The starting design is a 68-residue minibinder that lays two helices against loops of a BPSL0067 family protein from Pseudoduganella aquatica.

Target: MPYTYSKVDDLQKTDMVGSHQCVALVQVYAGAPSTLAWRKGDDVVGNAAIKKGTAIATFIDAKYPNRSTGNHAAFYLKDGVGGIYIMDQWKTKPGGKVSSRFIPRLGKHKKGRFIRPSNNADAYSIIE

Starting binder: SKELEELKRLHKRLAKDRERSIDEVFGFIDRQNLSKEEKVELKNIFGQPFYRMGDMLELMGDMITEME

This is the structural model for those sequences.
């Protein structure tokens, strides 16, 4: 089952939560469990069934990655032209608040891994 | 190759150093006798280089992937 937070629009410009890491946002508001328990659901891009406020993340080999870079989690807001809008936080986010932003589709490297996964709409799947 | 493995090790080390530095700088700011608004402003100012370093590290990750 996806983890959702129906009041996601109310998070705009609110104080960051928890450790201020990206995963804390979806854990606090949507009740997502430890990242070790996260399973890769459907892709976000092209998903007509996805609801606003659904918790999404980057995945590698169907697991939330523990890599030097490319680990991110957020709430899905809506589709945009060539990308998606998300609601997220991270410690050094400009402005220091939970806020929405657009992330573009960047596709994959020739070897099949997503380019810059944390900032690439193509890299996101539903957290289940 | 030796060069690729050294680049991977450097990437991992720089990512760890970035996280430790953020924690130290932001921890210092949090300990100051300043308003909440002043702390946010300072974190935004001093956080900007770390934010840009994060972008650099993602690009470095892309380069490593292309070299593999």
């Amino acid at each position: 089952m996806p983890y959702t937070y129906s009041k996601v629009d109310d998070l705009q410009k609110t104080d960051m939560v928890g450790s201020h890491q990206c995963v804390a946002l979806v854990q606090v508001y949507a009740g997502a469990p430890s990242t070790l328990a996260w399973r890769k659901g459907d892709d976000v891009v092209g998903n007509a069934a996805i609801k606003k406020g659904t918790a999404i993340a980057t995945f590698i080999d169907a697991k939330y990655p523990n890599r030097s870079t490319g680990n991110h989690a957020a709430f899905y807001l809506k589709d945009g032209v060539g990308g998606i809008y998300i609601m997220d936080q991270w410690k050094t986010k400009p402005g220091g608040k939970v806020s929405s932003r657009f992330i573009p589709r960047l596709g994959k490297h020739k070897k099949g891994r997503f380019i810059r996964p944390s900032n690439n709409a193509d890299a996101y799947s539903i957290i289940e | 190759s030796k060069e690729l493995e050294e680049l991977k090790r450097l990437h991992k080390r720089l990512a760890k150093d970035r996280e430790r530095s953020i924690d130290e700088v932001f921890g210092f700011i949090d300990r100051q006798n300043l308003s909440k608004e002043e702390k946010v402003e300072l974190k935004n100012i001093f956080g900007q280089p770390f934010y840009r370093m994060g972008d650099m590290l993602e690009l470095m990750g892309d380069m490593i992937t292309e070299m593999e």

On helix 1, binder H11 and A15 rest against target S68, while I22, D23 and F26 gather around target K91 and T92. Helix 2 runs from a salt bridge with target D15, past the target's W90–G95 loop, to target H109, R116 and S118. All structures and outcomes here come from computation, with nothing measured experimentally.

## Variant 1

Does E66N strengthen or weaken the complex?

Prediction: Weakens it. Binder E66, late in helix 2, hydrogen-bonds to target H109 and lies against it. The shorter, neutral asparagine may suit that histidine less well, though the variant has no reliable pose.

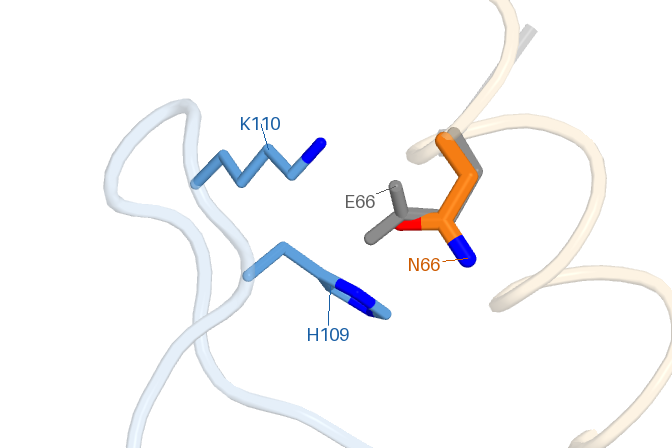
E66N beside target H109 and K110, with the old side chain gray, the new one orange and target residues blue. Only one of the repeated predictions is pictured each time, with dashes for its possible hydrogen bonds; the discussion ignores those that don't recur across predictions.

## Variant 2

Suppose Y51L+D55E were introduced. What would happen to binding?

Prediction: It would probably weaken. In mid-helix 2, Y51 leans on target W90 and P94, while D55 grazes target N119. No dependable pose emerges, and neither swap can be singled out.

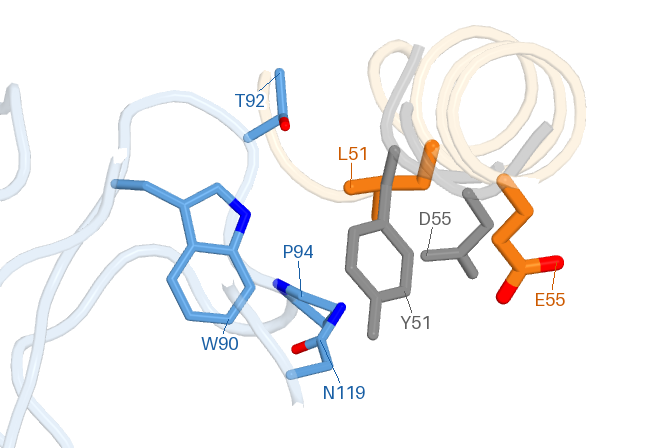
Y51L+D55E, overlaid on the earlier pose, near target W90, P94 and N119.

## Variant 3

Does the V40E variant retain less affinity than the current lead?

Prediction: No, it holds more. On helix 2, valine only brushes target G95, whereas glutamate forms a salt bridge with target K97. That attraction apparently outweighs the like charge of nearby target D15. V40E carries forward.

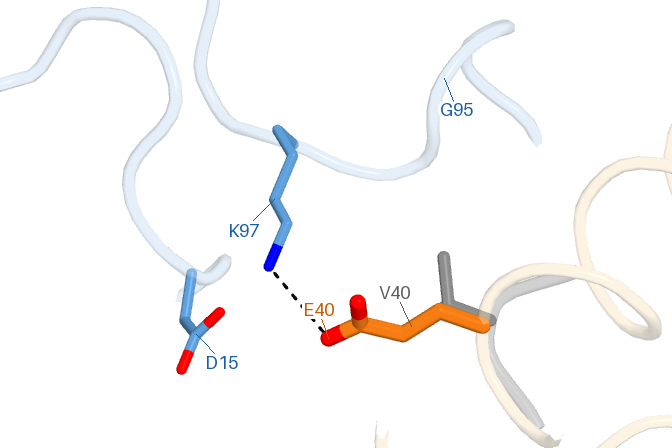
V40E with target D15, G95 and K97.

## Variant 4

Does N44S strengthen or weaken the complex?

Prediction: Weakens it. N44 on helix 2 hydrogen-bonds to the backbone of target G95. Serine may be too short to do likewise, but its placement is uncertain.

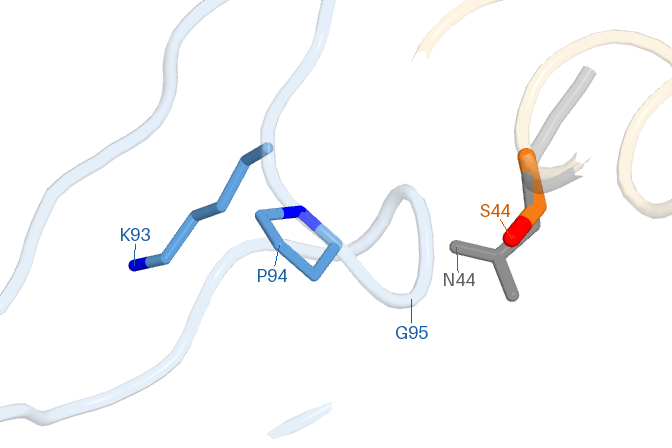
N44S beside target P94 and G95.

## Variant 5

What would F26W+E58L do to binding?

Prediction: It would probably weaken greatly. F26 rests on target T92, while E58 on helix 2 lies against target R116 and hydrogen-bonds to S118 and N119. Leucine's side chain cannot make such bonds, and tryptophan adds bulk. Either could matter, and no trustworthy pose results.

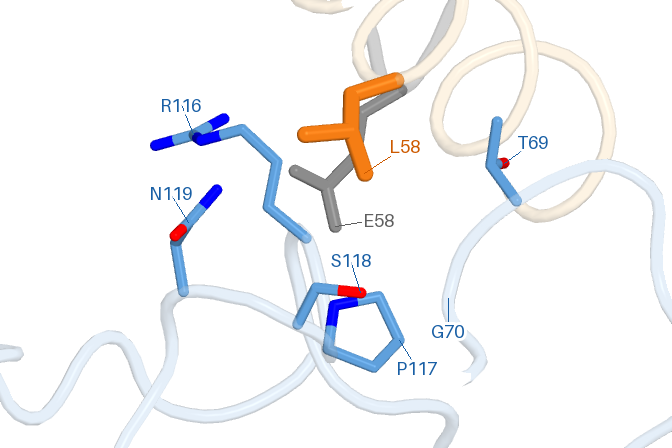
E58L, overlaid on the earlier pose, near target R116, S118 and N119.

## Variant 6

Does Y51D+T65V retain less affinity than the current lead?

Prediction: No, it holds much more. Tyrosine's packing on target W90 and P94 gives way to aspartate's hydrogen bonds with W90 and T92, plus packing on T92. Valine, like threonine before it, sits against target H109 and R113. The new bonds are a plausible cause, but the swaps share the result, and both carry forward.

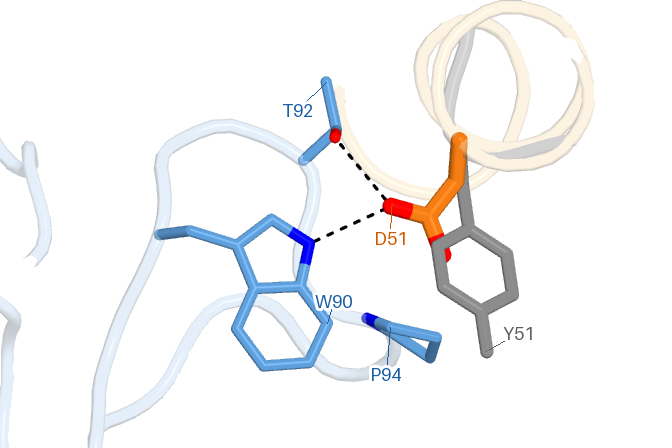
Y51D with target W90, T92 and P94.

## Variant 7

Does G61Q+E66N strengthen or weaken the complex?

Prediction: Weakens it sharply. G61 on helix 2 skims target T69, and glutamine finds no lasting partner. N66 keeps the hydrogen bond to target H109 but loses the packing. Binder H11 and A15 also leave target S68, and L59 leaves target R116, suggesting a wider shift.

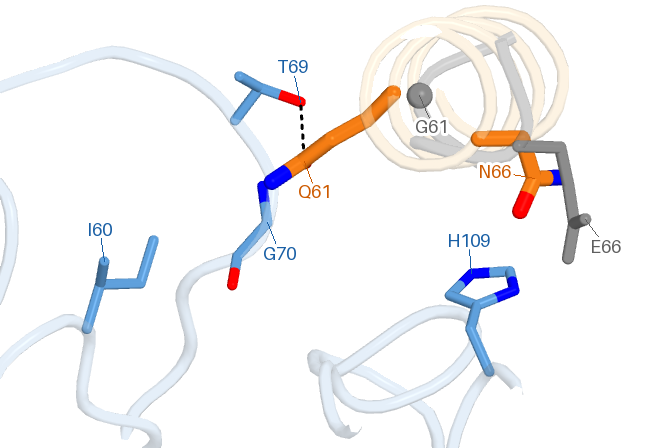
G61Q+E66N near target T69, G70 and H109.

## Variant 8

Suppose G61Q came alone. What would happen to binding?

Prediction: It would likely weaken greatly. Glutamine trades glycine's faint touch on target T69 for one on R67, while binder H11 and D62 lose their packing on target S68 and R116, respectively. In this background, the added side chain seems to unsettle other contacts.

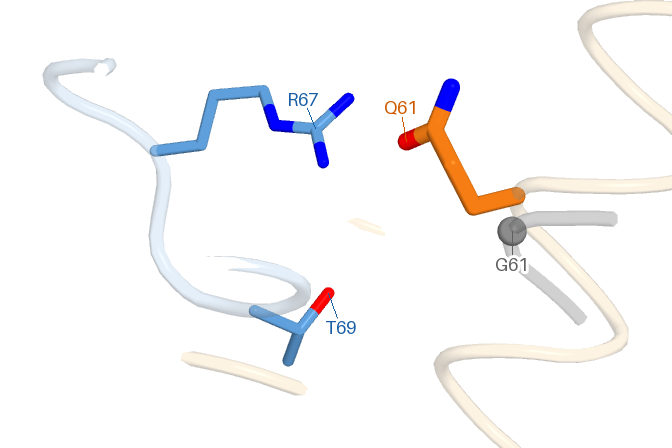
G61Q beside target R67 and T69.

## Variant 9

Does D51F retain less affinity than the current lead?

Prediction: Yes, it retains less. Phenylalanine restores packing on target W90 and P94 but forfeits the hydrogen bonds to W90 and T92. Binder E58 also shifts a backbone bond from target S118 to G70. Hydrogen bonding appears more valuable here than an aromatic ring.

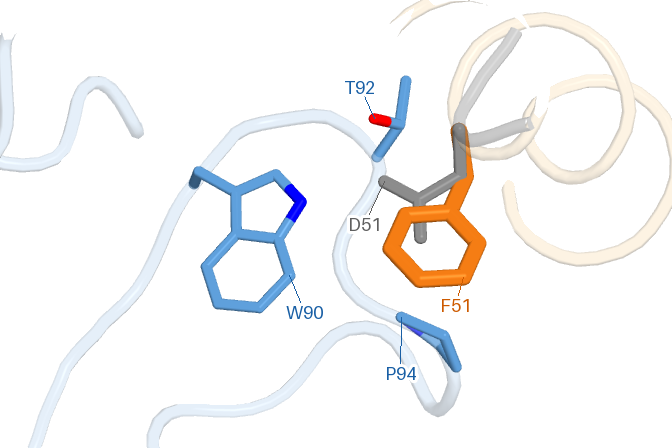
D51F with target W90, T92 and P94.

## Variant 10

Does D62Y strengthen or weaken the complex?

Prediction: Weakens it severely. D62 on helix 2 hydrogen-bonds to target H109 and holds target R116 by both a salt bridge and a backbone hydrogen bond. Tyrosine merely rests on H109 and I115, and binder H11, A15 and L59 lose packing too. The small acid probably anchors this region.

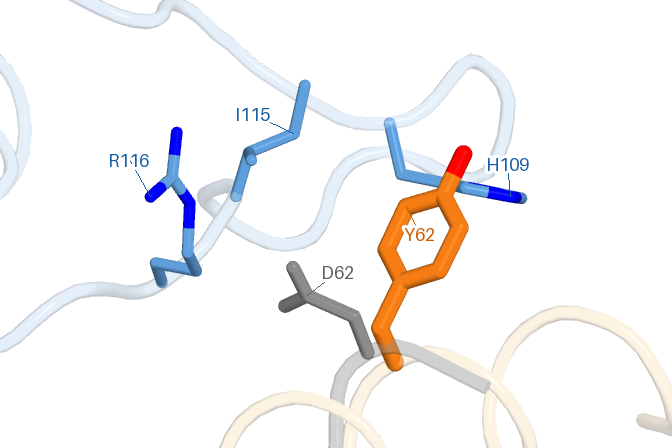
D62Y with target H109, I115 and R116.

## Variant 11

What would D51E+E68V do to binding?

Prediction: It would probably weaken. Glutamate keeps the hydrogen bonds to target W90 and T92 and adds packing. At the binder's tail, valine keeps the backbone bond to target K111 but loses the salt bridge with R113. Binder H11, E58 and L59 also shed contacts. Either the longer acid or the lost charge could be responsible.

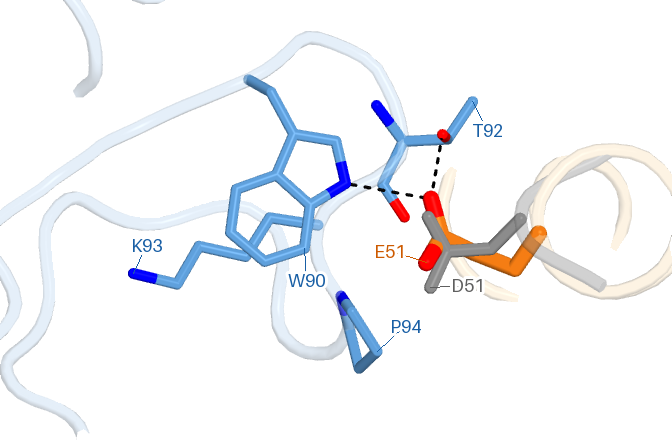
D51E with target W90, T92 and P94.

## Variant 12

Does E40Y+D62V retain less affinity than the current lead?

Prediction: Yes, far less. The swaps remove the acids that pair with target K97 and R116. Losing both salt bridges is a likely cause, though no credible pose confirms it.

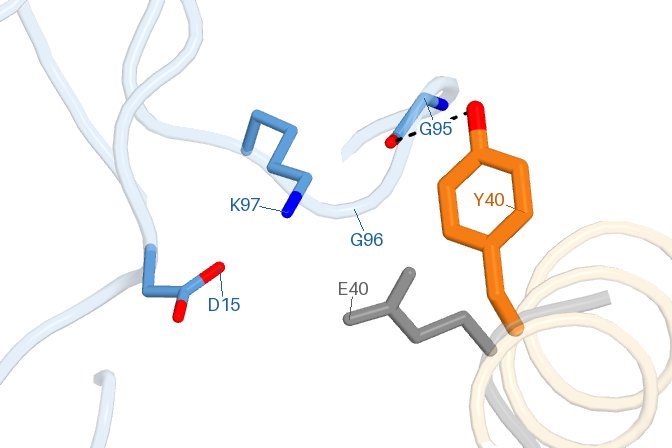
E40Y near target D15, G95 and K97.

## Variant 13

Does F50M strengthen or weaken the complex?

Prediction: Does neither. Both side chains only graze target T92 from helix 2, so little seems at stake. The current lead stays.

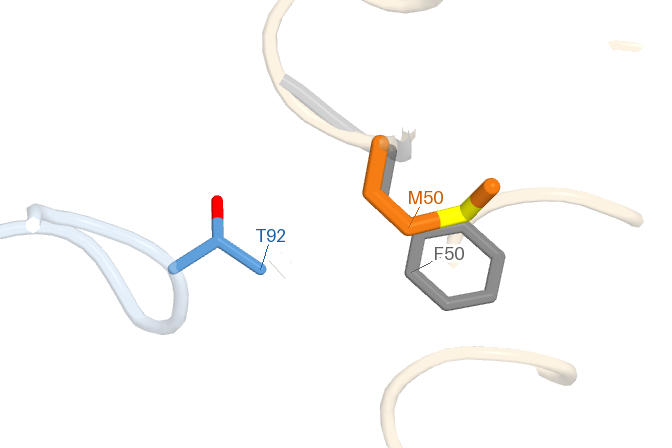
F50M beside target T92.

## Variant 14

Suppose I22D+N44H were introduced. What would happen to binding?

Prediction: It would likely weaken substantially. Aspartate replaces nonpolar packing on target K91 and T92 with a charge, and histidine replaces the amide bonded to target G95. The pose is unreliable, and their effects cannot be separated.

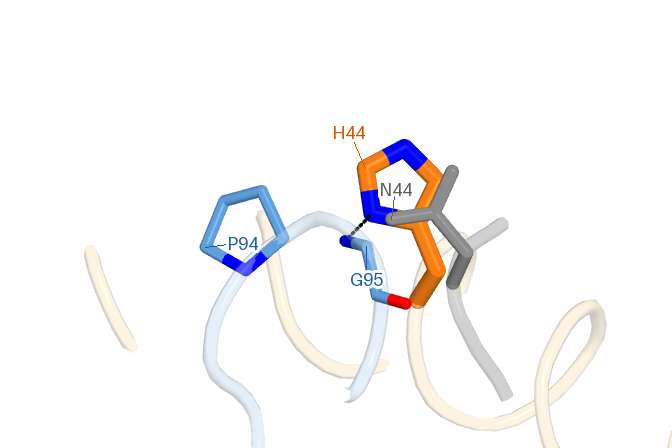
N44H beside target P94 and G95.

## Variant 15

Does E66A retain less affinity than the current lead?

Prediction: Yes, it retains less. Alanine gives up glutamate's hydrogen bond and packing with target H109 and makes no lasting contact. Together with E66N, this suggests that the histidine prefers a long, acidic partner.

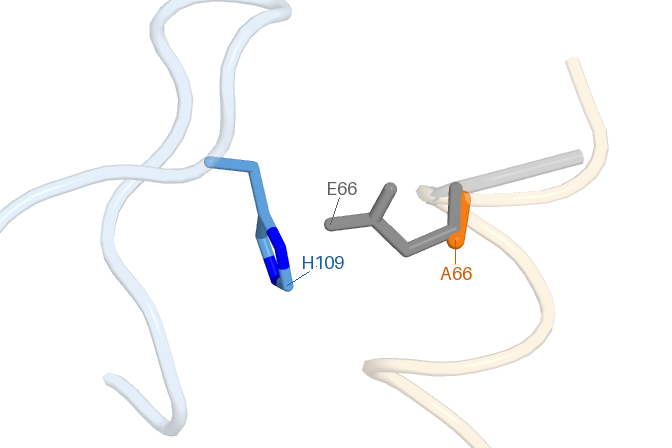
E66A beside target H109.

## Variant 16

Does E58S strengthen or weaken the complex?

Prediction: Weakens it greatly, leaving no dependable pose. Serine is polar, but presumably lacks the reach and charge with which glutamate engages target R116, S118 and N119.

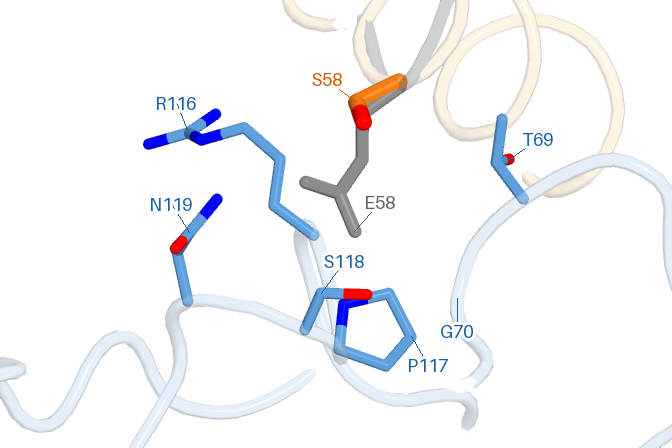
E58S, overlaid on the earlier pose, near target R116, S118 and N119.

## Variant 17

What would R18N+G61Q do to binding?

Prediction: It would likely improve. On helix 1, arginine's hydrogen bond to target T92 disappears, and asparagine finds no steady partner. Q61 skims target T69 as glycine did, and binder H11 leaves target S68. These contacts do not explain the gain. Since G61Q alone fares much worse on the same lead, R18N makes the difference when Q61 is present, though it is never tried alone. Both carry forward.

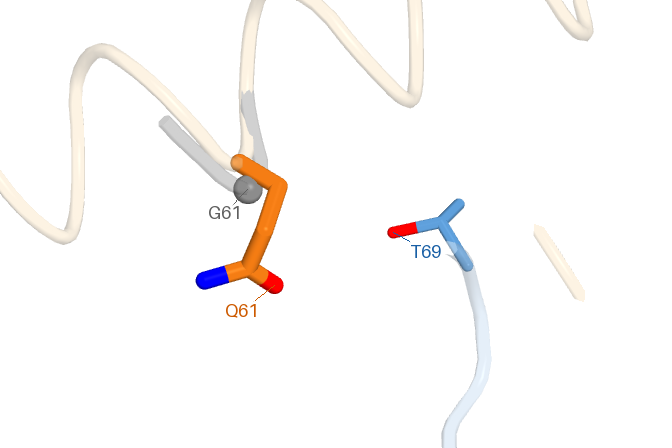
G61Q beside target T69.

## Variant 18

Does E19D+E58P retain less affinity than the current lead?

Prediction: Yes, much less. E19D shortens the helix 1 acid that pairs with target K91. Proline removes the side-chain bonds to target S118 and N119 and may kink helix 2. Without a reliable pose, both swaps remain suspects.

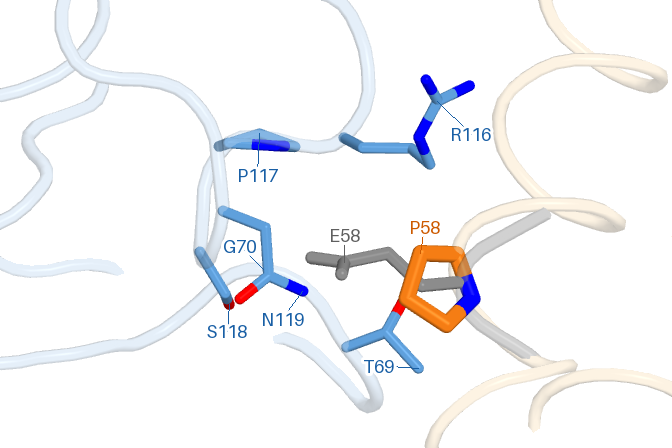
E58P, overlaid on the earlier pose, near target R116, S118 and N119.

## The final design

The best design carries R18N+V40E+Y51D+G61Q+T65V. Its modelled interface is confident, and it is predicted to bind far better than the start.

Final binder: SKELEELKRLHKRLAKDNERSIDEVFGFIDRQNLSKEEKEELKNIFGQPFDRMGDMLELMQDMIVEME

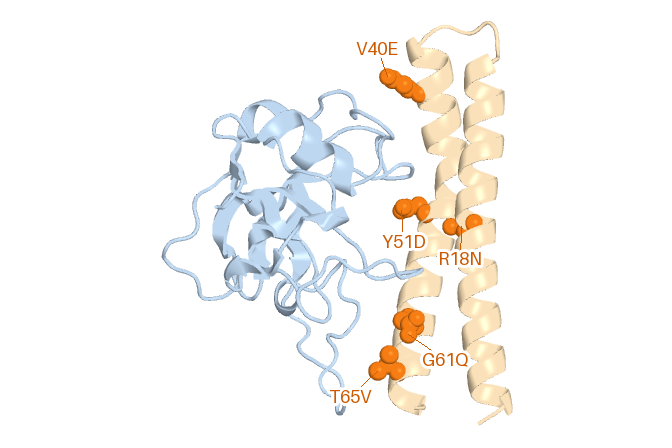
The final complex, with the target pale blue, the binder pale orange and the changed side chains as orange spheres.

## What does this target want?

The predictions favor acids along helix 2, each matched to a partner: binder E40 to target K97, D51 to W90 and T92, E58 to S118 and N119, D62 to R116 and H109, and E66 to H109. They also favor the amide of binder N44 at the target's G95 backbone.

Other contacts have less direct support, because they are changed only in pairs or not at all. Binder I22, F26 and V65 supply nonpolar packing, while E19, D23, K36 and E68 supply salt bridges. Binder position 50 accepts either phenylalanine or methionine.

The predictions argue against shortening binder residues 44, 58 or 66, placing an aromatic ring at 51 or 62, and introducing Q61 without N18.